# Side-chain changes in a minibinder against pyridoxamine 5'-phosphate oxidase

The binder covers a largely hydrophobic stretch of β-strands and an adjoining loop on pyridoxamine 5'-phosphate oxidase from *Actinopolymorpha*. It is an 84-residue helical protein that meets this surface mainly through its first two helices.

Target sequence: MSHNQQAVELSQAECLHLLNETFTGRVVHTHNALPEVEPVAYVMVGTSAVVRTAPGSSLANTLDQTIVAFEVDSVSSDLCDGWTVTGVGSAVLVTDPCRYLAGHSLPPAWKDGDETSAFVRIRLQLVHGRRLTTRPATVPAGADGVETAPAAWLWTELP

Starting binder sequence: MTEEEFIELIGDHAIKDLAEARRTGDERWIKAAVFLLRMGFSVMDNEQRRELLRYMREKKPGLYELFLSFVRRHPRLFEYFLGN

Predicted structure:
């Protein structure tokens, strides 16, 4: 029996809530006209995702002053349950990370003692989120006005 | 900044990539602009999407036509950006 999947839009508040409960995501950007995806650990500060880059990496300088996407998800392996949140915003270097992050819980992956790391603030100025649910088999796909192509669930037609 | 101002900022960055494509003749910069616009569209409703494209057209019509020329050669991109 195939499951009918649907995607329900999340409110802005729900998106921010999920972002605050999660500490890993992906930065999507272009570099020299090529798309790149970087898995990152992050923390939310207000509506900004703050990312630490690897020591010695040029990533922070590459991201500075650019528009990026930031994506976080939690999806079951069968793709029937979960959620995804994508934000788009400008990325900027954080000029005083210790002061900027003071009082915030930090991801475990950001162990202290690495003063050479650079931090990037991604202001999530537009966000969109979707929750995936399995529809009951007794509900016709068109009856509730929410029809979902199965492929649209998770990953829109990427290049 | 306001939502409208941020939509225009996305447009400005796409325009910058299109300008680089025209300057160098390197089509990868058109693809970069298309990718940026797709990232923006993924978080916008239809009115915001139309506002973004209108802003680009009004601000730099020649560079907007460069973008359209590319999109018209790719039916799925044409449908995605211009199909509603």
């Amino acid at each position: 029996m195939s499951h009918n999947q649907q995607a329900v839009e999340l409110s802005q508040a729900e998106c921010l809530h999920l972002l605050n409960e999660t500490f890993t995501g992906r930065v999507v950007h272009t570099h020299n006209a090529l798309p790149e995806v970087e898995p990152v650990a992050y923390v939310m500060v207000g509506t900004s995702a703050v990312v630490r880059t690897a020591p010695g990496s040029s990533l922070a300088n590459t991201l500075d002053q650019t528009i990026v996407a930031f994506e976080v998800d939690s999806v079951s392996s069968d793709l029937c349950d979960g959620w995804t949140v994508t934000g788009v915003g400008s990325a900027v270097l954080v000029t005083d990370p210790c002061r900027y992050l003071a009082g915030h819980s930090l991801p475990p992956a950001w162990k202290d003692g690495d003063e050479t790391s650079a931090f990037v603030r991604i202001r999530l100025q537009l966000v969109h989120g979707r929750r995936l649910t399995t529809r009951p088999a007794t509900v016709p796909a068109g009856a509730d006005g929410v029809e979902t192509a199965p492929a649209a669930w998770l990953w829109t037609e990427l290049p | 900044m306001t939502e409208e101002e941020f939509i225009e900022l996305i447009g400005d960055h796409a325009i910058k990539d299109l300008a680089e494509a025209r300057r160098t003749g390197d089509e990868r910069w058109i693809k970069a602009a298309v990718f940026l616009l797709r990232m923006g569209f993924s978080v916008m409703d239809n009115e915001q999407r139309r506002e973004l494209l209108r802003y680009m057209r009004e601000k730099k019509p020649g560079l907007y036509e460069l973008f359209l020329s590319f999109v018209r050669r790719h039916p799925r991109l044409f449908e995605y950006f211009l199909g509603n």

All structures are computed, and every reported effect rests on a predicted interface rather than a measurement. Each variant is compared with the parent sequence, the best design so far, which is replaced only when a variant improves on it.

## Arg38Lys/Gly40Trp

In binder helix 2, Arg38 grazes target Glu157 and Gly40 grazes target Val88. Swapping in Arg38Lys/Gly40Trp is predicted to leave a much weaker binder. No reliable pose emerges; an indole may be too bulky for the space beside glycine.

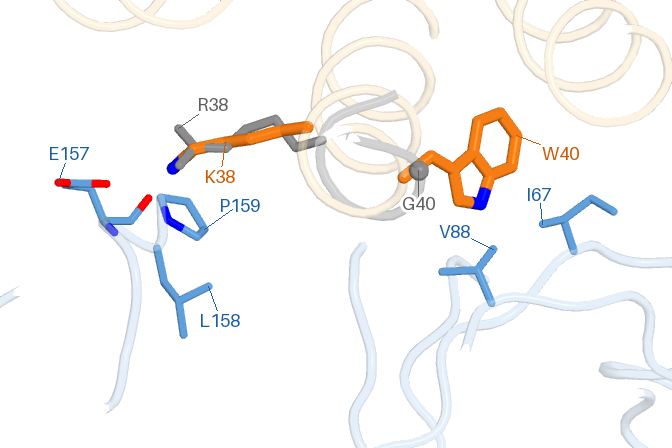
Arg38Lys/Gly40Trp is laid onto the parent pose, with old side chains gray, new ones orange and target residues, including Val88 and Glu157, blue. These views use one predicted model apiece and draw its polar contacts as dashes; the text follows the consensus of the predictions, so the two can differ.

## Arg28His/Val43Pro

Binder Arg28 brushes target residues 32–34, while binder Val43 rests on target strand residues 86–88 and 126–128. For this variant, we expect binding far weaker than the parent's. Its placement is uncertain. Proline lacks a backbone amide hydrogen and may distort helix 2 where it meets the strands.

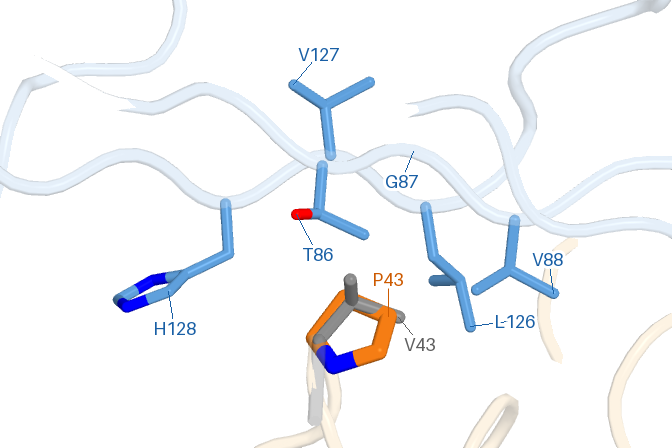
Val43Pro is shown with target Thr86, Val88, Leu126 and His128.

## Glu3His/Val43Ile

Glu3, in binder helix 1, lies against target Leu126, a residue that binder Val43 also covers. In the prediction, Glu3His/Val43Ile makes for a worse binder. There is no dependable pose to inspect, but even one extra carbon at position 43 may crowd the strands, or the histidine may be responsible.

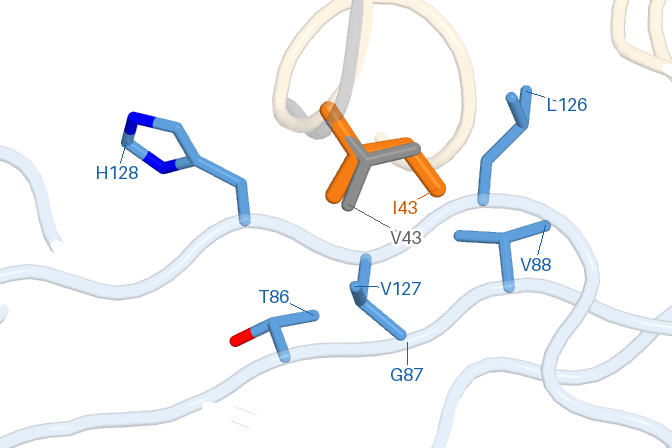
Val43Ile is laid onto the parent pose near target Val88, Leu126 and His128.

## Glu3Gln/Ile10Leu

Binder Glu3 contacts target Leu126, and binder Ile10 only just reaches target Ile67 and Val88. The computed binding verdict is favorable, and this variant becomes the parent sequence.

Gln3 retains the contact with target Leu126, while Leu10 settles against target Ile67. Binder Met39 gains target Val68, and binder Val43 loses target Val127. Leucine may fit the helix better than β-branched isoleucine, and neutral glutamine may suit a nonpolar neighbor, but their contributions cannot be separated.

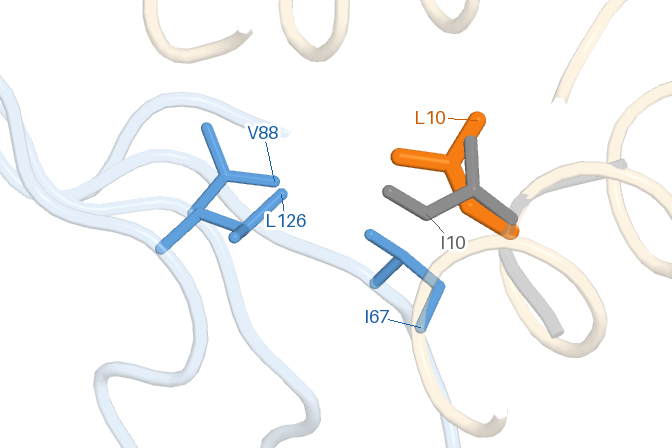
Ile10Leu is shown with target Ile67, Val88 and Leu126.

## Leu10Ser/Arg28Asn

Binder Leu10 now leans on target Ile67, and binder Arg28 skims target Ala33. Modelling Leu10Ser/Arg28Asn suggests much poorer binding. The binder cannot be placed reliably, perhaps because a small, polar serine leaves the target's isoleucine poorly covered.

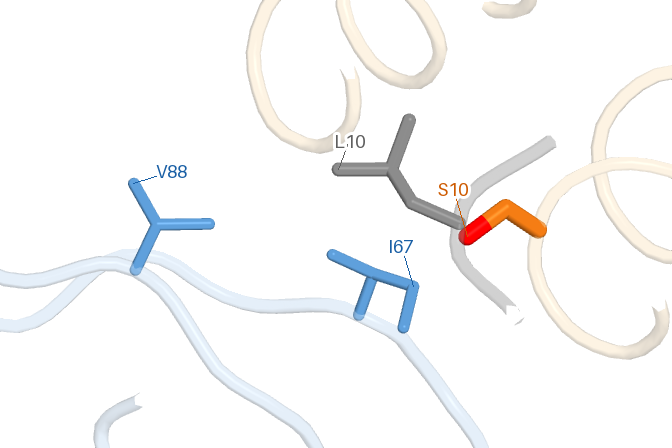
Leu10Ser is shown with target Ile67 and Val88.

## Phe6Ile/Phe35Trp

Binder Phe6 sits among target Ile67, Val88, Gly89, Gln125 and Leu126; binder Phe35 covers target Val28, Thr30 and Pro35. For this variant, predicted binding deteriorates sharply. No trustworthy pose results. Losing a flat ring at one site and enlarging it at the other could each spoil the fit.

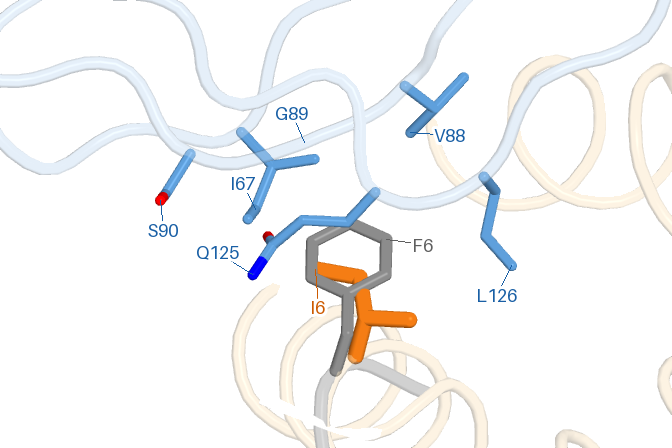
Phe6Ile is shown with target Ile67, Val88 and Leu126.

## Phe6Trp/Leu10His

Binder Phe6 and Leu10, a helical turn apart, both touch target Ile67. Introducing Phe6Trp/Leu10His is expected to leave a far weaker binder. The pose is unresolved, but added bulk and polarity plausibly disrupt this hydrophobic cluster.

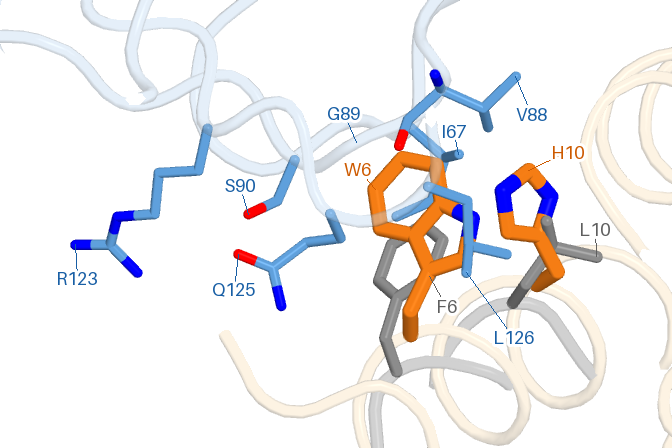
Phe6Trp/Leu10His is laid onto the parent pose near target Ile67, Val88 and Leu126.

## Phe6Tyr/Arg49Tyr

Binder Phe6 lies on the strands, while Arg49, in binder helix 3, hydrogen-bonds to the backbone of target Pro159. With tyrosine at both positions, we expect much weaker binding than the parent's. Without a reliable pose, a buried hydroxyl and a lost arginine hydrogen bond both remain possible causes.

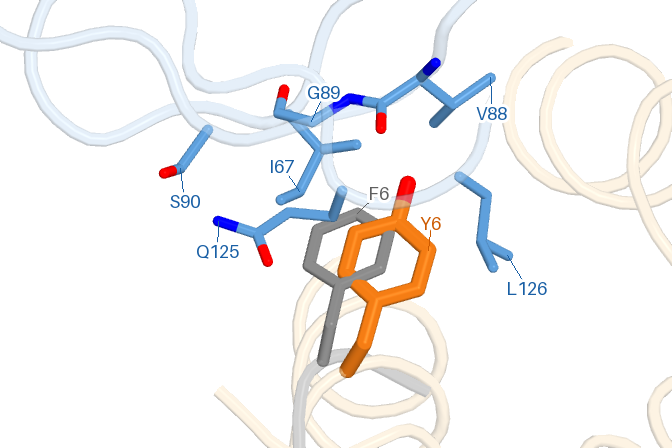
Phe6Tyr is shown with target Ile67, Gly89 and Gln125.

## Ala32Leu/Arg49Val

Binder Ala32 meets target Ala33, and binder Arg49 bonds to the target backbone at Pro159. As modelled, Ala32Leu/Arg49Val makes for a far worse binder.

The pose shifts: Leu32 touches target Thr30 and Ala33, Val49 meets target Trp153, and binder Leu82 reaches target Trp155. Binder Trp29 loses target Ala33. The larger leucine may push helix 2 out of position, at a cost the new contacts do not repay.

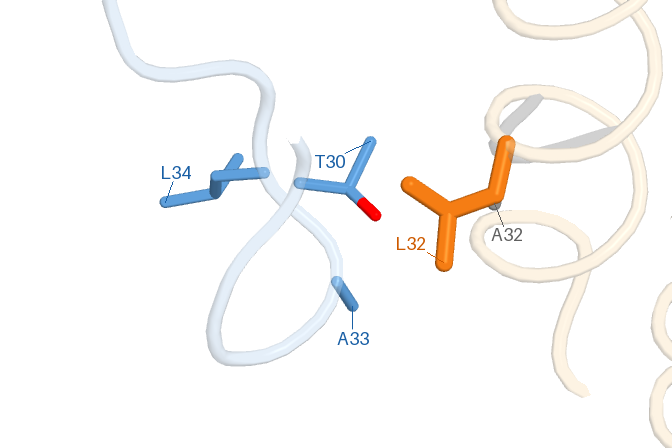
Ala32Leu is shown with target Thr30, Ala33 and Leu34, the parent being laid onto the new pose.

## Leu9Glu/Leu36Trp

Binder Leu9 lightly touches target Ile67 and Ser90, while binder Leu36 rests on target Ile67. The predicted binding verdict is favorable, and both changes enter the parent sequence.

Trp36 spreads across target His29, Thr30, Ile67, Val68 and Ala69 and hydrogen-bonds to Thr30, while Glu9 lies against target Ile67. Target Gln125 gains packing from binder Met1 and a hydrogen bond from binder Gln3 to its backbone. Binder Val43 regains target Val127, although binder Leu10 and Met39 lose packing contacts. The indole, offering both a broad face and a hydrogen-bond donor, plausibly bridges the strands, but no variant isolates it from Glu9.

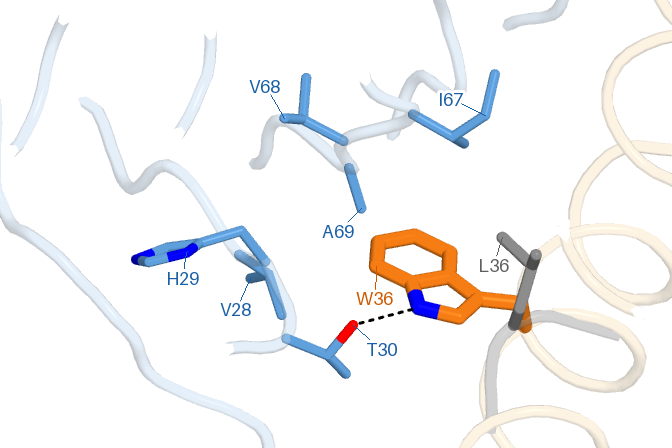
Leu36Trp is shown with target His29, Thr30, Ile67 and Ala69.

## His13Ser/Gly40Ala

Binder His13 lies on target Ile67, whereas binder Gly40 has no consistent contact. The calculation suggests much poorer binding for this pair. Ser13 only grazes target Ile67 and Ala40 finds no partner. Binder Trp36 trades target Ile67 for Val28, while binder Leu10 regains target Ile67. Thinner coverage of that isoleucine may be responsible, though position 40 may also need glycine.

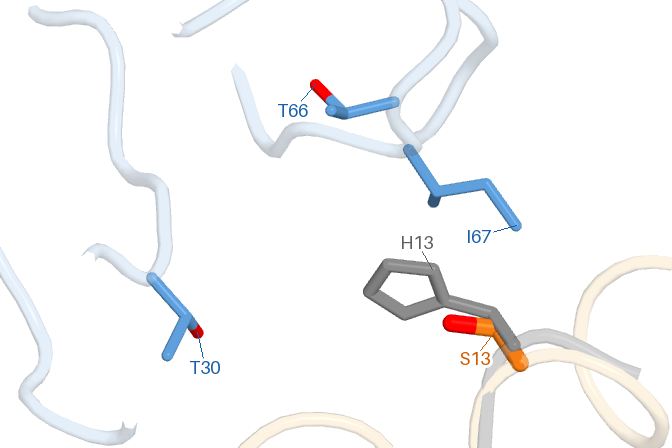
His13Ser is shown with target Thr30, Thr66 and Ile67.

## Phe6Leu/Tyr80Ser

Binder Phe6 reaches from target Ile67 to Leu126; Tyr80, in binder helix 5, makes no lasting contact. For this variant, computed binding deteriorates. Leu6 keeps target Gly89, Gln125 and Leu126 but loses Ile67 and Val88, and binder Glu9 also leaves target Ile67. Leucine appears too small to replace the ring.

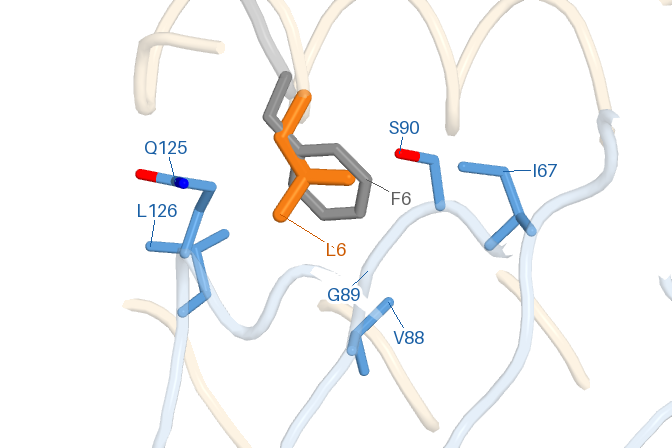
Phe6Leu is shown with target Ile67, Val88 and Leu126.

## Phe6Leu/Arg28Ala

The same change at binder Phe6 now accompanies shortening of binder Arg28, which brushes target residues 32–34. These swaps are predicted to leave a weaker binder. Ala28 skims only target Ala33, and binder positions 6 and 9 lose the same contacts as before. The repetition points to Leu6 as the likely cause.

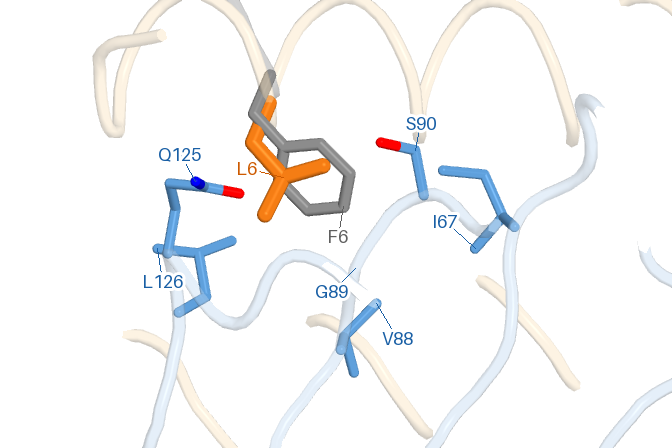
Phe6Leu is shown with target Ile67, Val88, Gly89 and Gln125.

## Glu9Lys/Phe35Glu

Binder Glu9 contacts target Ile67, and binder Phe35 covers target Val28, Thr30 and Pro35. We expect this variant to bind far more weakly than the parent. Its pose is uncertain, but a carboxylate is probably costly to bury on that mostly nonpolar patch, and the charge reversal may contribute.

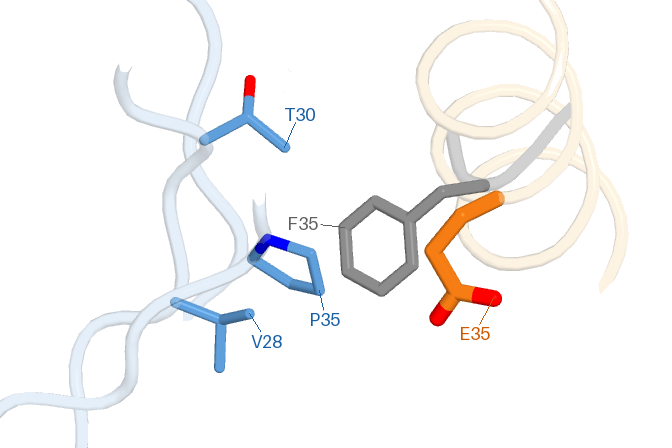
Phe35Glu is laid onto the parent pose near target Val28, Thr30 and Pro35.

## Trp29Leu/Arg38Thr

Binder Trp29 covers target loop residues Asn32 and Ala33, while binder Arg38 now lacks a steady partner. Trp29Leu/Arg38Thr makes for a worse predicted binder. Leu29 scarcely reaches target Ala33. Thr38 meets target Leu154, binder Trp36 adds target Val28, and the binder's Met1 backbone hydrogen-bonds to target Gln125, yet these gains may not offset the uncovered loop.

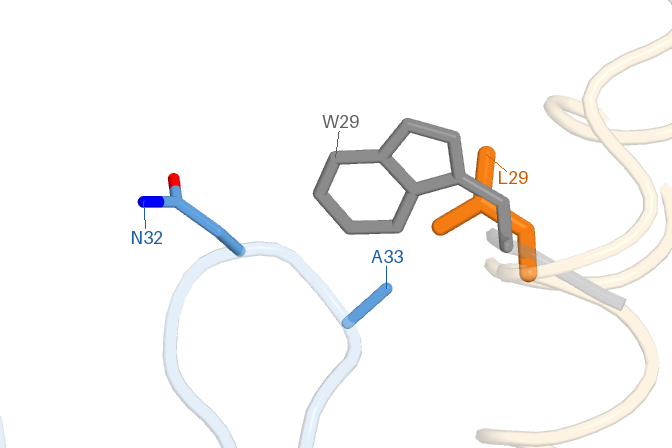
Trp29Leu is shown with target Asn32 and Ala33.

## Asp45Asn/Phe78Tyr

Neither Asp45, in a binder loop, nor Phe78, in binder helix 5, consistently touches the target. The modelled binding verdict is favorable, and both changes are carried forward. The new residues make no steady contact either, and binder Val43 loses target Val127, so the contacts do not explain the gain.

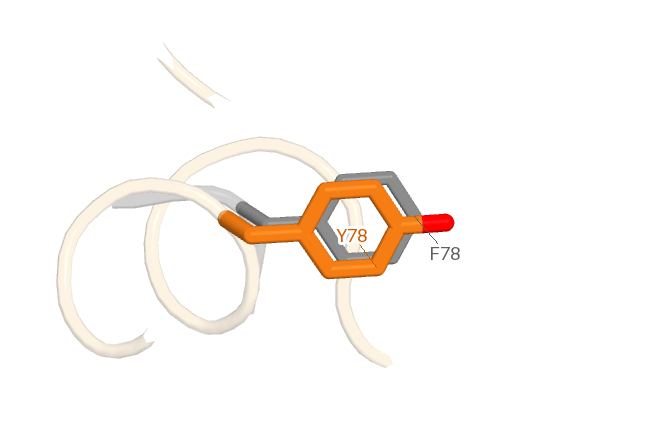
Phe78Tyr is shown with no target residue close enough to draw.

## Ala32Gly/Phe35Leu

Binder Ala32 touches target Ala33, and binder Phe35 lies over target Val28, Thr30 and Pro35. Modelling this pair suggests much poorer binding. No dependable pose remains; glycine may loosen helix 2, and leucine may cover the patch less fully than a ring.

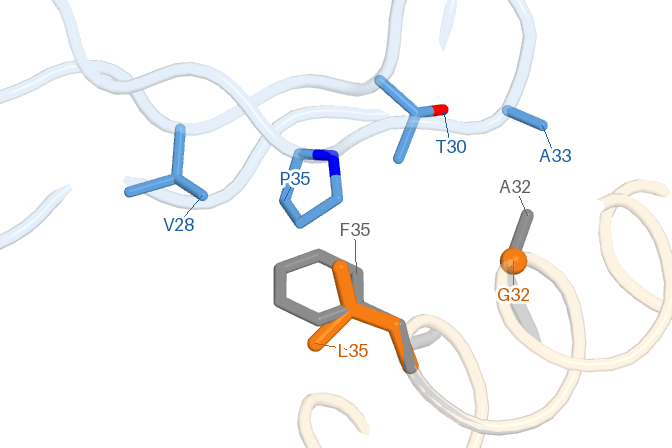
Ala32Gly/Phe35Leu is laid onto the parent pose near target Val28, Thr30, Ala33 and Pro35.

## Glu3Gln/Leu9Glu/Ile10Leu/Leu36Trp/Asp45Asn/Phe78Tyr

The best design combines these changes. Its interface is confidently modelled, and its predicted binding is far better than that of the starting design.

Final binder sequence: MTQEEFIEELGDHAIKDLAEARRTGDERWIKAAVFWLRMGFSVMNNEQRRELLRYMREKKPGLYELFLSFVRRHPRLYEYFLGN

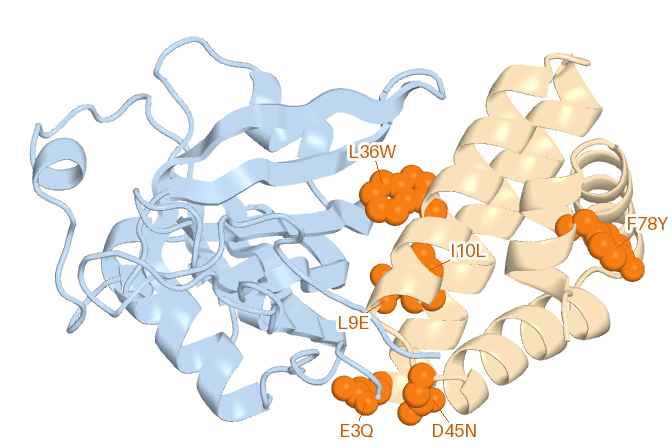
The final complex is shown with the target pale blue, the binder pale orange and side chains that differ from the start as orange spheres.

The predictions favor a binder that surrounds target Ile67 and covers the neighboring strands with closely fitting side chains, although paired changes make each positional preference an inference. On the binder, they favor phenylalanine at 6 and 35, a bridging, hydrogen-bonding tryptophan at 36, and a compact valine at 43. At the rim, binder Glu9 and His13 flank target Ile67, binder Gln3 bonds to the backbone of target Gln125, and a broad Trp29 and small Ala32 on the binder meet the target loop.

The predictions disfavor resizing either interface phenylalanine, placing charge at binder position 35, shortening 13 or 29, putting polar residues at 10, and adding bulk at 32, 40 or 43. Introducing proline or glycine on the contacting face of helix 2 also appears best avoided.